# Nanobody mutants against a bacterial phosphatase-like domain

A glutamine stands on an exposed helix of the target, with isoleucines a turn to one side and a pair of glutamates a turn to the other. The target is the phosphatase-like domain of a bacterial beta-lactamase hydrolase-like protein, and the binder is a nanobody (VHH). All structures and changes in binding here are computed, not measured.

Target sequence: MNIRKLDDNFSATAQIMPDQVKAVAAAGYRSIVCARPDNEEFGQPSFAEVARAAEAEGLQIVHIPVSGGLGEEQIIRFHQAWEEVPKPVLGYCRSGARAGSLYATLNK

Starting nanobody: DVQLVESGGGLVQPGGSLRLSCAASGFTSSTRVESWFRQAPGKEREFIGAISTRGGSTYYAVSEKGRFTISRDNSKNTLYLQMNSLRPEDTAVYYCAALPPVGISGVLKFKFYWGQGTLVTVSS

This is the structural model for those sequences.
Amino acid sequence: MNIRKLDDNFSATAQIMPDQVKAVAAAGYRSIVCARPDNEEFGQPSFAEVARAAEAEGLQIVHIPVSGGLGEEQIIRFHQAWEEVPKPVLGYCRSGARAGSLYATLNK
Amino acid sequence: DVQLVESGGGLVQPGGSLRLSCAASGFTSSTRVESWFRQAPGKEREFIGAISTRGGSTYYAVSEKGRFTISRDNSKNTLYLQMNSLRPEDTAVYYCAALPPVGISGVLKFKFYWGQGTLVTVSS
């Protein structure tokens, strides 16, 4: 799992599998943001499968799916999620790029 | 319980200014995002901008940058939209909305709450 740390509060990574969530918790992350829509790719775990694993580890998780670019609703949802969830946060999508883009909106 | 009530709409001439208010009540969350939307006849609802009730940080739709300002008076629990240099195409019903978290352990979910709207008409 190749995690890119952006700052003390947020890191981005590619798709995580449900069996990797225990390692995410052990690394000290308190919350997960999934920016990936379900069914983008063959063999992709659903958000629900990752969320079940996250709940089992006591992590908070939120789904803010992004397709084709950041819409205003996705940005609003991310800003509200950021106000609510414990840090540090691990964001993921296919590559981590969409999760990083959501985080970048906090600096505007 | 939760209520959002817009006011301040009315008829204004092109080039004029108007300040809309949205009084919020019944929220139990200490933080939420509050926002303004508008809907002109026959068009989809359009996002204008948002503000956090905690830190006061704002985010605006690109199309509205420069003419509209969002602010909040936390002591009155009231959201404002200052609209300047109004044009006939700004004619719409203006809505405030709030996006507090719904209390669910583990999986964070959101529910939009909407006001009933206030009509702004820009016409000579």

Numbering runs sequentially along each chain, without an antibody scheme. Each mutant is made from and compared with the baseline, the best design so far.

## L99→Q

This mutation puts an amide in place of a CDR3 leucine. The starting nanobody cannot be placed reliably on the target, so the leucine's contacts are unknown. L99→Q is predicted to weaken binding. The mutant's placement is also uncertain, leaving no contacts to explain the result. L99 stays.

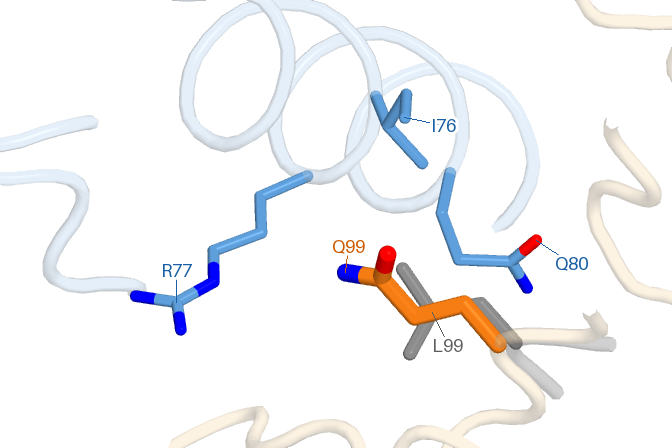
L99→Q beside target I76, R77 and Q80, with the old side chain gray, the new one orange and target residues blue. Only one of the repeated predictions is pictured each time, with dashes for its possible hydrogen bonds; the description keeps to bonds found in a majority of the models.

## S57→R + P100→E + S105→G

One mutation falls in CDR2 and two in CDR3, still with no dependable contacts to start from. When they are introduced, the modelled complex is tighter, and this mutant becomes the baseline.

The nanobody now takes a defined position. Its R57 forms a salt bridge with target E83 and lies against target L106. Its E100 makes no lasting contact, and G105 only grazes target E55 and Q60. Arginine plausibly suits an acid with a hydrophobic neighbour, but its share cannot be separated from the other mutations.

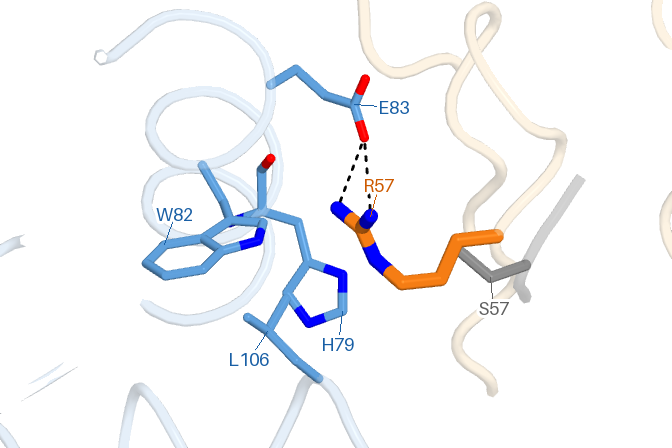
S57→R with target H79, W82, E83 and L106.

## Y59→R

Y59 in CDR2 rests against target I75 and H79. Should Y59→R be adopted, the target is expected to be held more weakly. The arginine keeps I75 but not H79. Binder V33, S52 and R57 also lose their packing against target H79, E83 and L106, respectively. A flat ring probably covers this patch better than a flexible, charged chain. Y59 stays.

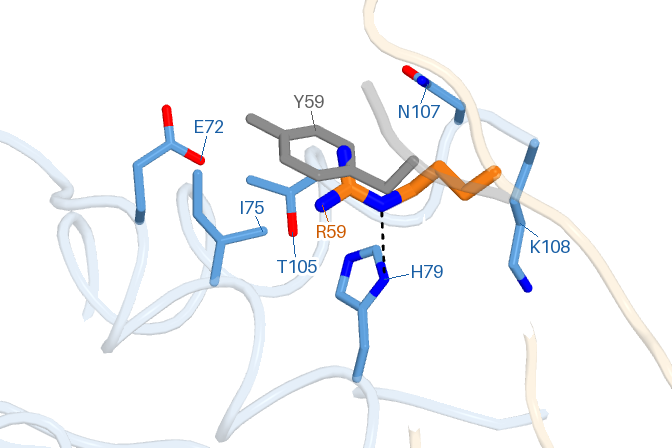
Y59→R with target E72, I75, H79 and K108.

## L99→Y

In the baseline, binder L99 nestles against target I76, R77 and Q80. The L99→Y mutant's predicted binding falls short of the baseline's. Tyrosine reaches the same residues, but binder R57 loses its salt bridge to target E83, and binder F110 leaves target R77. The larger ring may push nearby parts of the interface out of position, so leucine is kept.

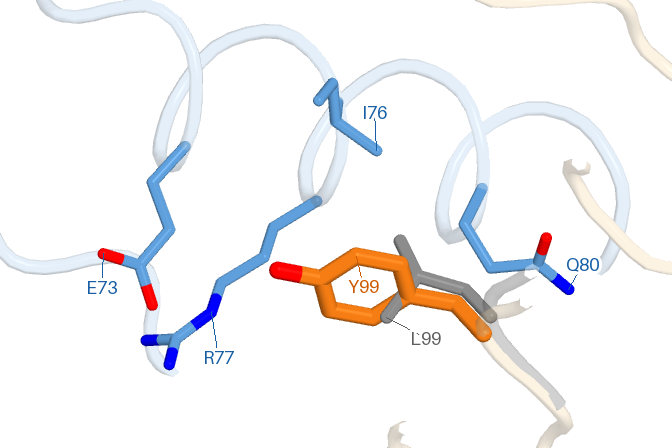
L99→Y with target E73, I76, R77 and Q80.

## R54→K + G106→I + V107→N

R54 in CDR2 hydrogen-bonds to the backbone of target E83. In CDR3, the G106 backbone bonds to target E55 and to the backbone of target I61, while V107 leans on target F47 and E55. Computed engagement of the target wanes sharply in this mutant.

No trustworthy complex emerges. Isoleucine may hinder the backbone pairing, and asparagine is a poor partner for a phenyl ring, but no mutation is tested alone. The baseline stands.

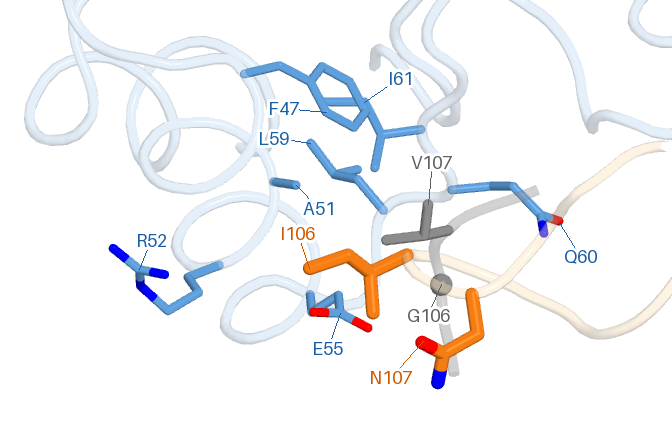
G106→I + V107→N laid onto the baseline's pose, with target F47, E55, Q60 and I61.

## R57→Y

Binder R57 pairs with target E83 and lies along target L106. R57→Y greatly weakens predicted binding, and the nanobody can no longer be placed with confidence. Tyrosine offers a packing surface but no positive charge, which suggests that the salt bridge matters here. R57 stays.

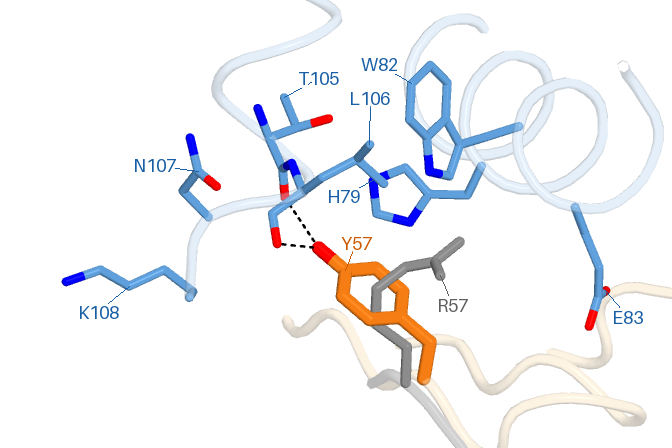
R57→Y with target H79, W82, E83 and L106.

## S52→R

S52 in CDR2 sits against target E83. When S52→R is introduced, the modelled complex is weaker. R52 gains a salt bridge to E83 and a hydrogen bond to target H79. However, binder R57 loses both E83 and target L106, and binder F110 loses target R77. The new arginine appears to displace an existing partner of the same acid. Serine is kept.

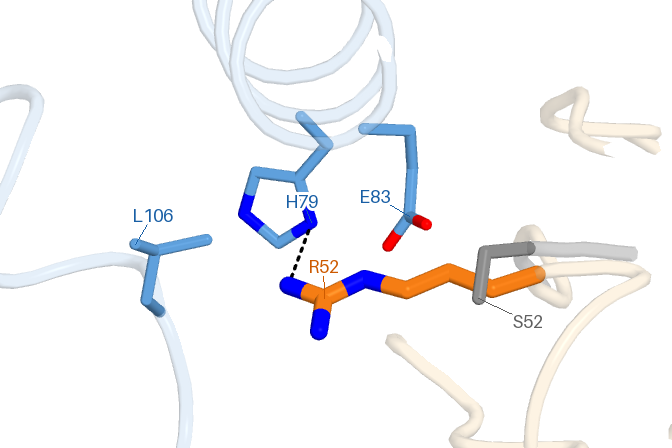
S52→R with target H79, E83 and L106.

## V33→Q + S52→K + R54→Y

V33 in CDR1 packs against target H79 and Q80, and its backbone bonds to Q80. Binder S52 and R54 both contact target E83. Should these mutations be adopted, the predicted hold on the target will be weaker.

Q33 only brushes target I76, H79 and Q80. K52 touches E83 without a salt bridge, Y54 finds no stable partner, and binder R57 slips off target L106. The fit along the helix seems looser, though the cause cannot be assigned to one mutation. None is carried forward.

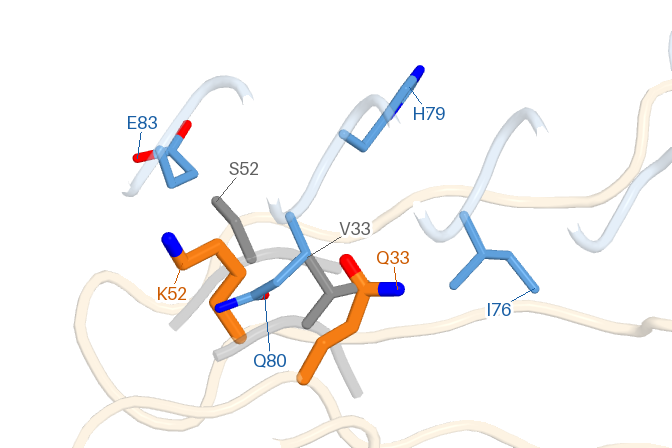
V33→Q + S52→K with target I76, H79, Q80 and E83.

## Y59→Q + F112→H

Binder Y59 covers target I75 and H79, while F112 in CDR3 just reaches target I76. This mutant underperforms the baseline in computed binding and is set aside.

Q59 retains only I75, and H112 has no persistent contact. Binder V62 gains a backbone hydrogen bond to target E72, but binder V33 loses H79. The loss of H79 packing echoes Y59→R and again points to the ring, although the second mutation may contribute.

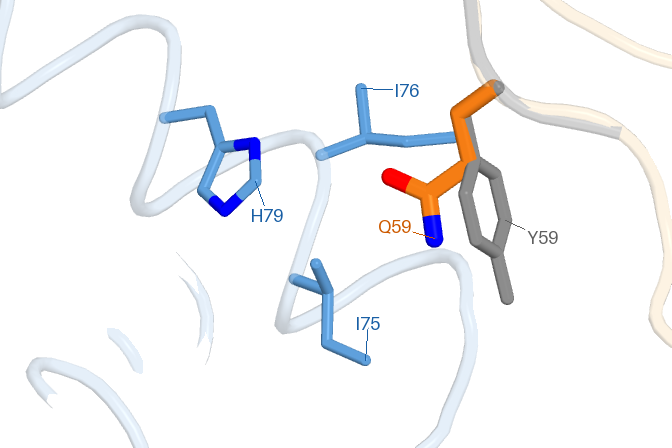
Y59→Q with target I75, I76 and H79, the old binder laid onto the new pose.

## S52→Y + P101→Y + V107→F

Binder S52 touches target E83. In CDR3, P101 meets target E84, and V107 meets target F47 and E55. Predicted engagement of the target falls steeply in this mutant, and no reliable arrangement is found. Each mutation adds an aromatic ring where a smaller residue is already in contact, so crowding is a reasonable guess. The baseline is unchanged.

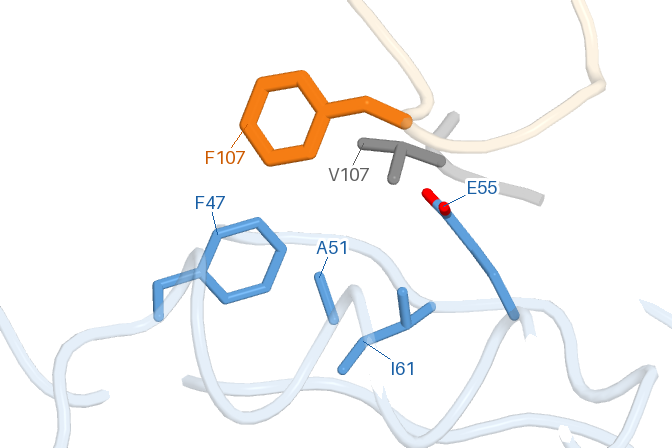
V107→F with target F47, A51, E55 and I61.

## F112→L

Binder F112 makes only glancing contact with target I76. F112→L improves predicted binding and enters the baseline. The leucine has no consistent contact with the target, and binder V107 loses its packing against target E55. The contacts do not explain this gain.

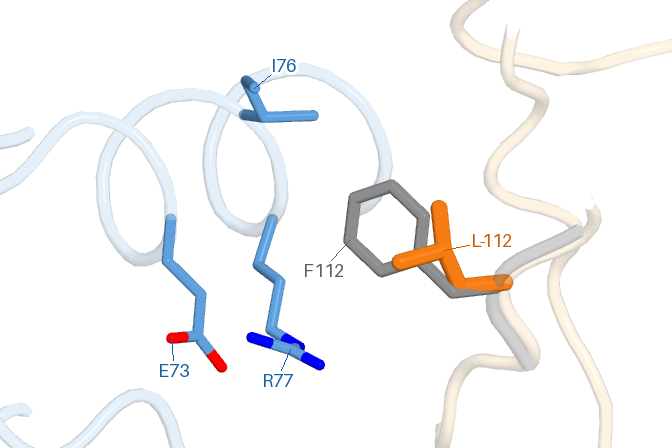
F112→L with target E73, I76 and R77.

## L108→W

L108 in CDR3 pairs its backbone with that of target I61 and sets its side chain among target V62, A81 and E84. When L108→W is introduced, the computed complex is far weaker and has no dependable geometry. The space between the target's strand and helix is probably too narrow for an indole. L108 stays.

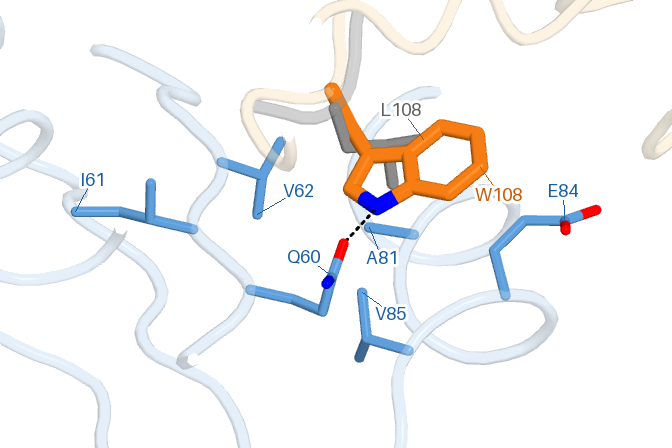
L108→W with target I61, V62, A81 and E84.

## L99→N + G105→L

Binder L99 spans target I76, R77 and Q80, and binder G105 skims target Q60. Should this pair be adopted, the target is expected to be held much more weakly.

N99 keeps only I76, while L105 still just skims Q60. Binder F110 loses target V62 and R77, although the binder's T31 backbone gains a bond to Q80. Together with the glutamine and tyrosine mutants, this suggests that position 99 suits a medium-sized aliphatic side chain, but G105→L may share the blame. Neither is kept.

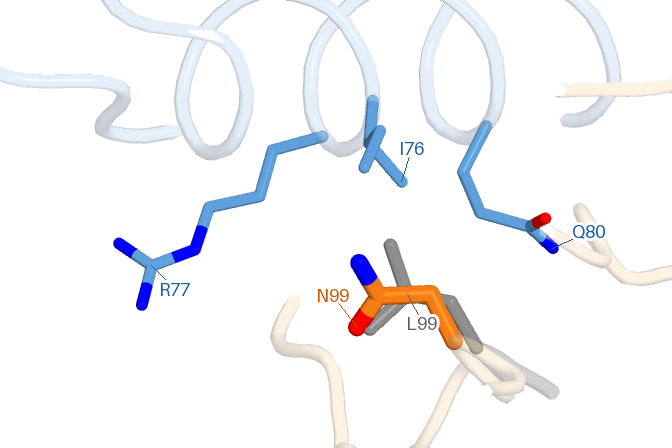
L99→N with target I76, R77 and Q80.

## S52→N

This mutation modestly enlarges binder S52, which abuts target E83. The S52→N mutant's predicted binding is far below the baseline's. Asparagine still meets E83, and binder V107 regains target E55, but binder R57 loses target L106. Every larger residue tried at position 52 comes with a poorer outcome, so room may be limited, although the contacts hardly explain so large a drop. S52 stays.

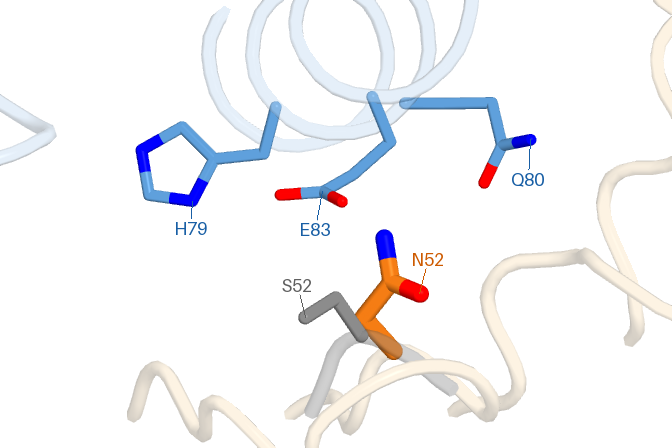
S52→N with target H79, Q80 and E83.

## P101→S

In the current baseline, binder P101 lies against target Q80 and E84. Modelled engagement of the target intensifies greatly with P101→S, which joins the baseline.

The serine hydrogen-bonds to Q80. Binder Y59 adds packing against target K108, and binder F110 against target I64. Proline cannot donate a hydrogen bond, so a small hydroxyl residue likely matches this polar patch better, without the bulk of the tyrosine tried earlier.

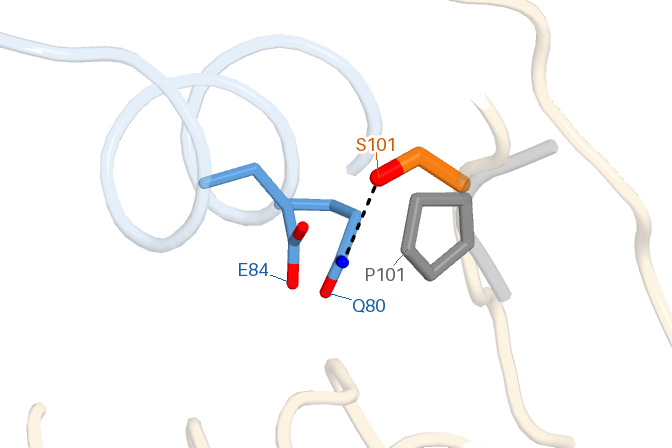
P101→S with target Q80 and E84.

## T31→I + T58→Q

T31 in CDR1 hydrogen-bonds to target E84 and, through its backbone, to target Q80. T58 in CDR2 lightly touches target K108. T31→I + T58→Q improves computed binding, and both are carried forward.

I31 and Q58 only graze Q80 and K108, respectively. However, the backbones of binder S30 and R32 now bond to Q80, and R32 also packs against it. Binder V33 loses target I76, and binder R54 loses its bond to the target E83 backbone. CDR1 may be settling more favorably around Q80, but neither mutation can be credited alone.

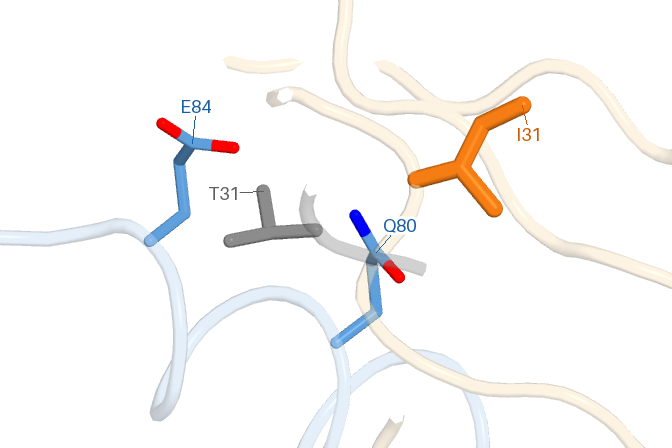
T31→I with target Q80 and E84.

## V33→L

Binder V33 sits against target H79 and Q80, with a backbone bond to Q80. When V33→L is introduced, the predicted complex is much weaker.

Leucine contacts target I76 instead. Binder S30 and R32 lose their backbone bonds to Q80, and R32 loses its bond to the target E83 backbone. A regained bond from the binder's G106 backbone to target E55 does not compensate. As with glutamine here, a longer side chain may lift CDR1 away from the helix. V33 stays.

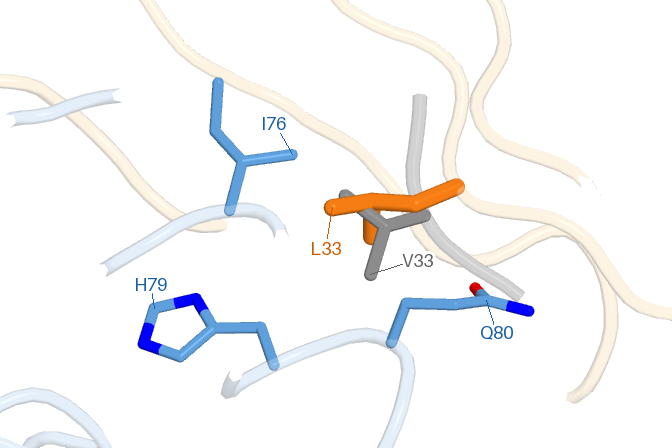
V33→L with target I76, H79 and Q80.

## The resulting design

The best design in the series carries T31→I + S57→R + T58→Q + P100→E + P101→S + S105→G + F112→L. Its predicted binding is far better than that of the starting nanobody, and its interface is modelled with confidence.

Final nanobody: DVQLVESGGGLVQPGGSLRLSCAASGFTSSIRVESWFRQAPGKEREFIGAISTRGGRQYYAVSEKGRFTISRDNSKNTLYLQMNSLRPEDTAVYYCAALESVGIGGVLKFKLYWGQGTLVTVSS

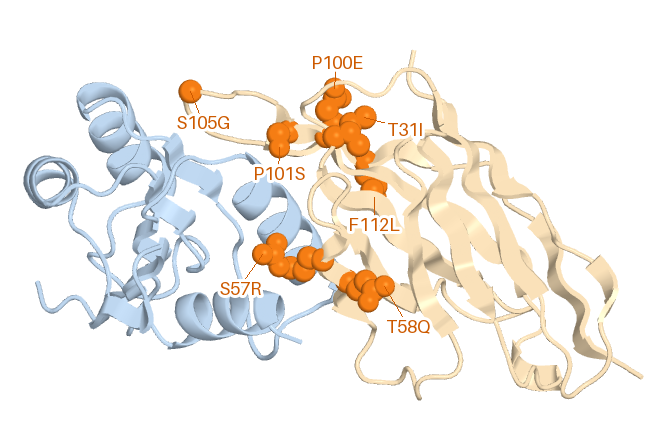
The whole final complex, with the target pale blue, the binder pale orange and side chains that differ from the start as orange spheres.

## What this target wants

The predictions favor a binder that lies close along the target helix and surrounds its Q80 with hydrogen bonds, from the CDR1 backbone at positions 30, 32 and 33 and from a small hydroxyl at 101. They favor arginines facing the neighbouring acids, with binder R57 at target E83 and binder R32 at target E84. Packing along the helix is best served by a compact valine at binder position 33, an aromatic ring at 59 and leucine at 99, with framework F47 resting against target E72 and I76.

At the adjacent target strand, the favored CDR3 pairs the backbones of G106 and L108 with target I61. Binder V107 covers target F47, while binder L108 and F110 supply hydrophobic packing between strand and helix.

The predictions disfavor enlarging binder positions 33, 52 and 108, making 99 polar or aromatic, and removing the charge at 57 or the ring at 59. They also count against adding an arginine that competes for target E83, since a new contact can cost more than it brings when it displaces existing ones.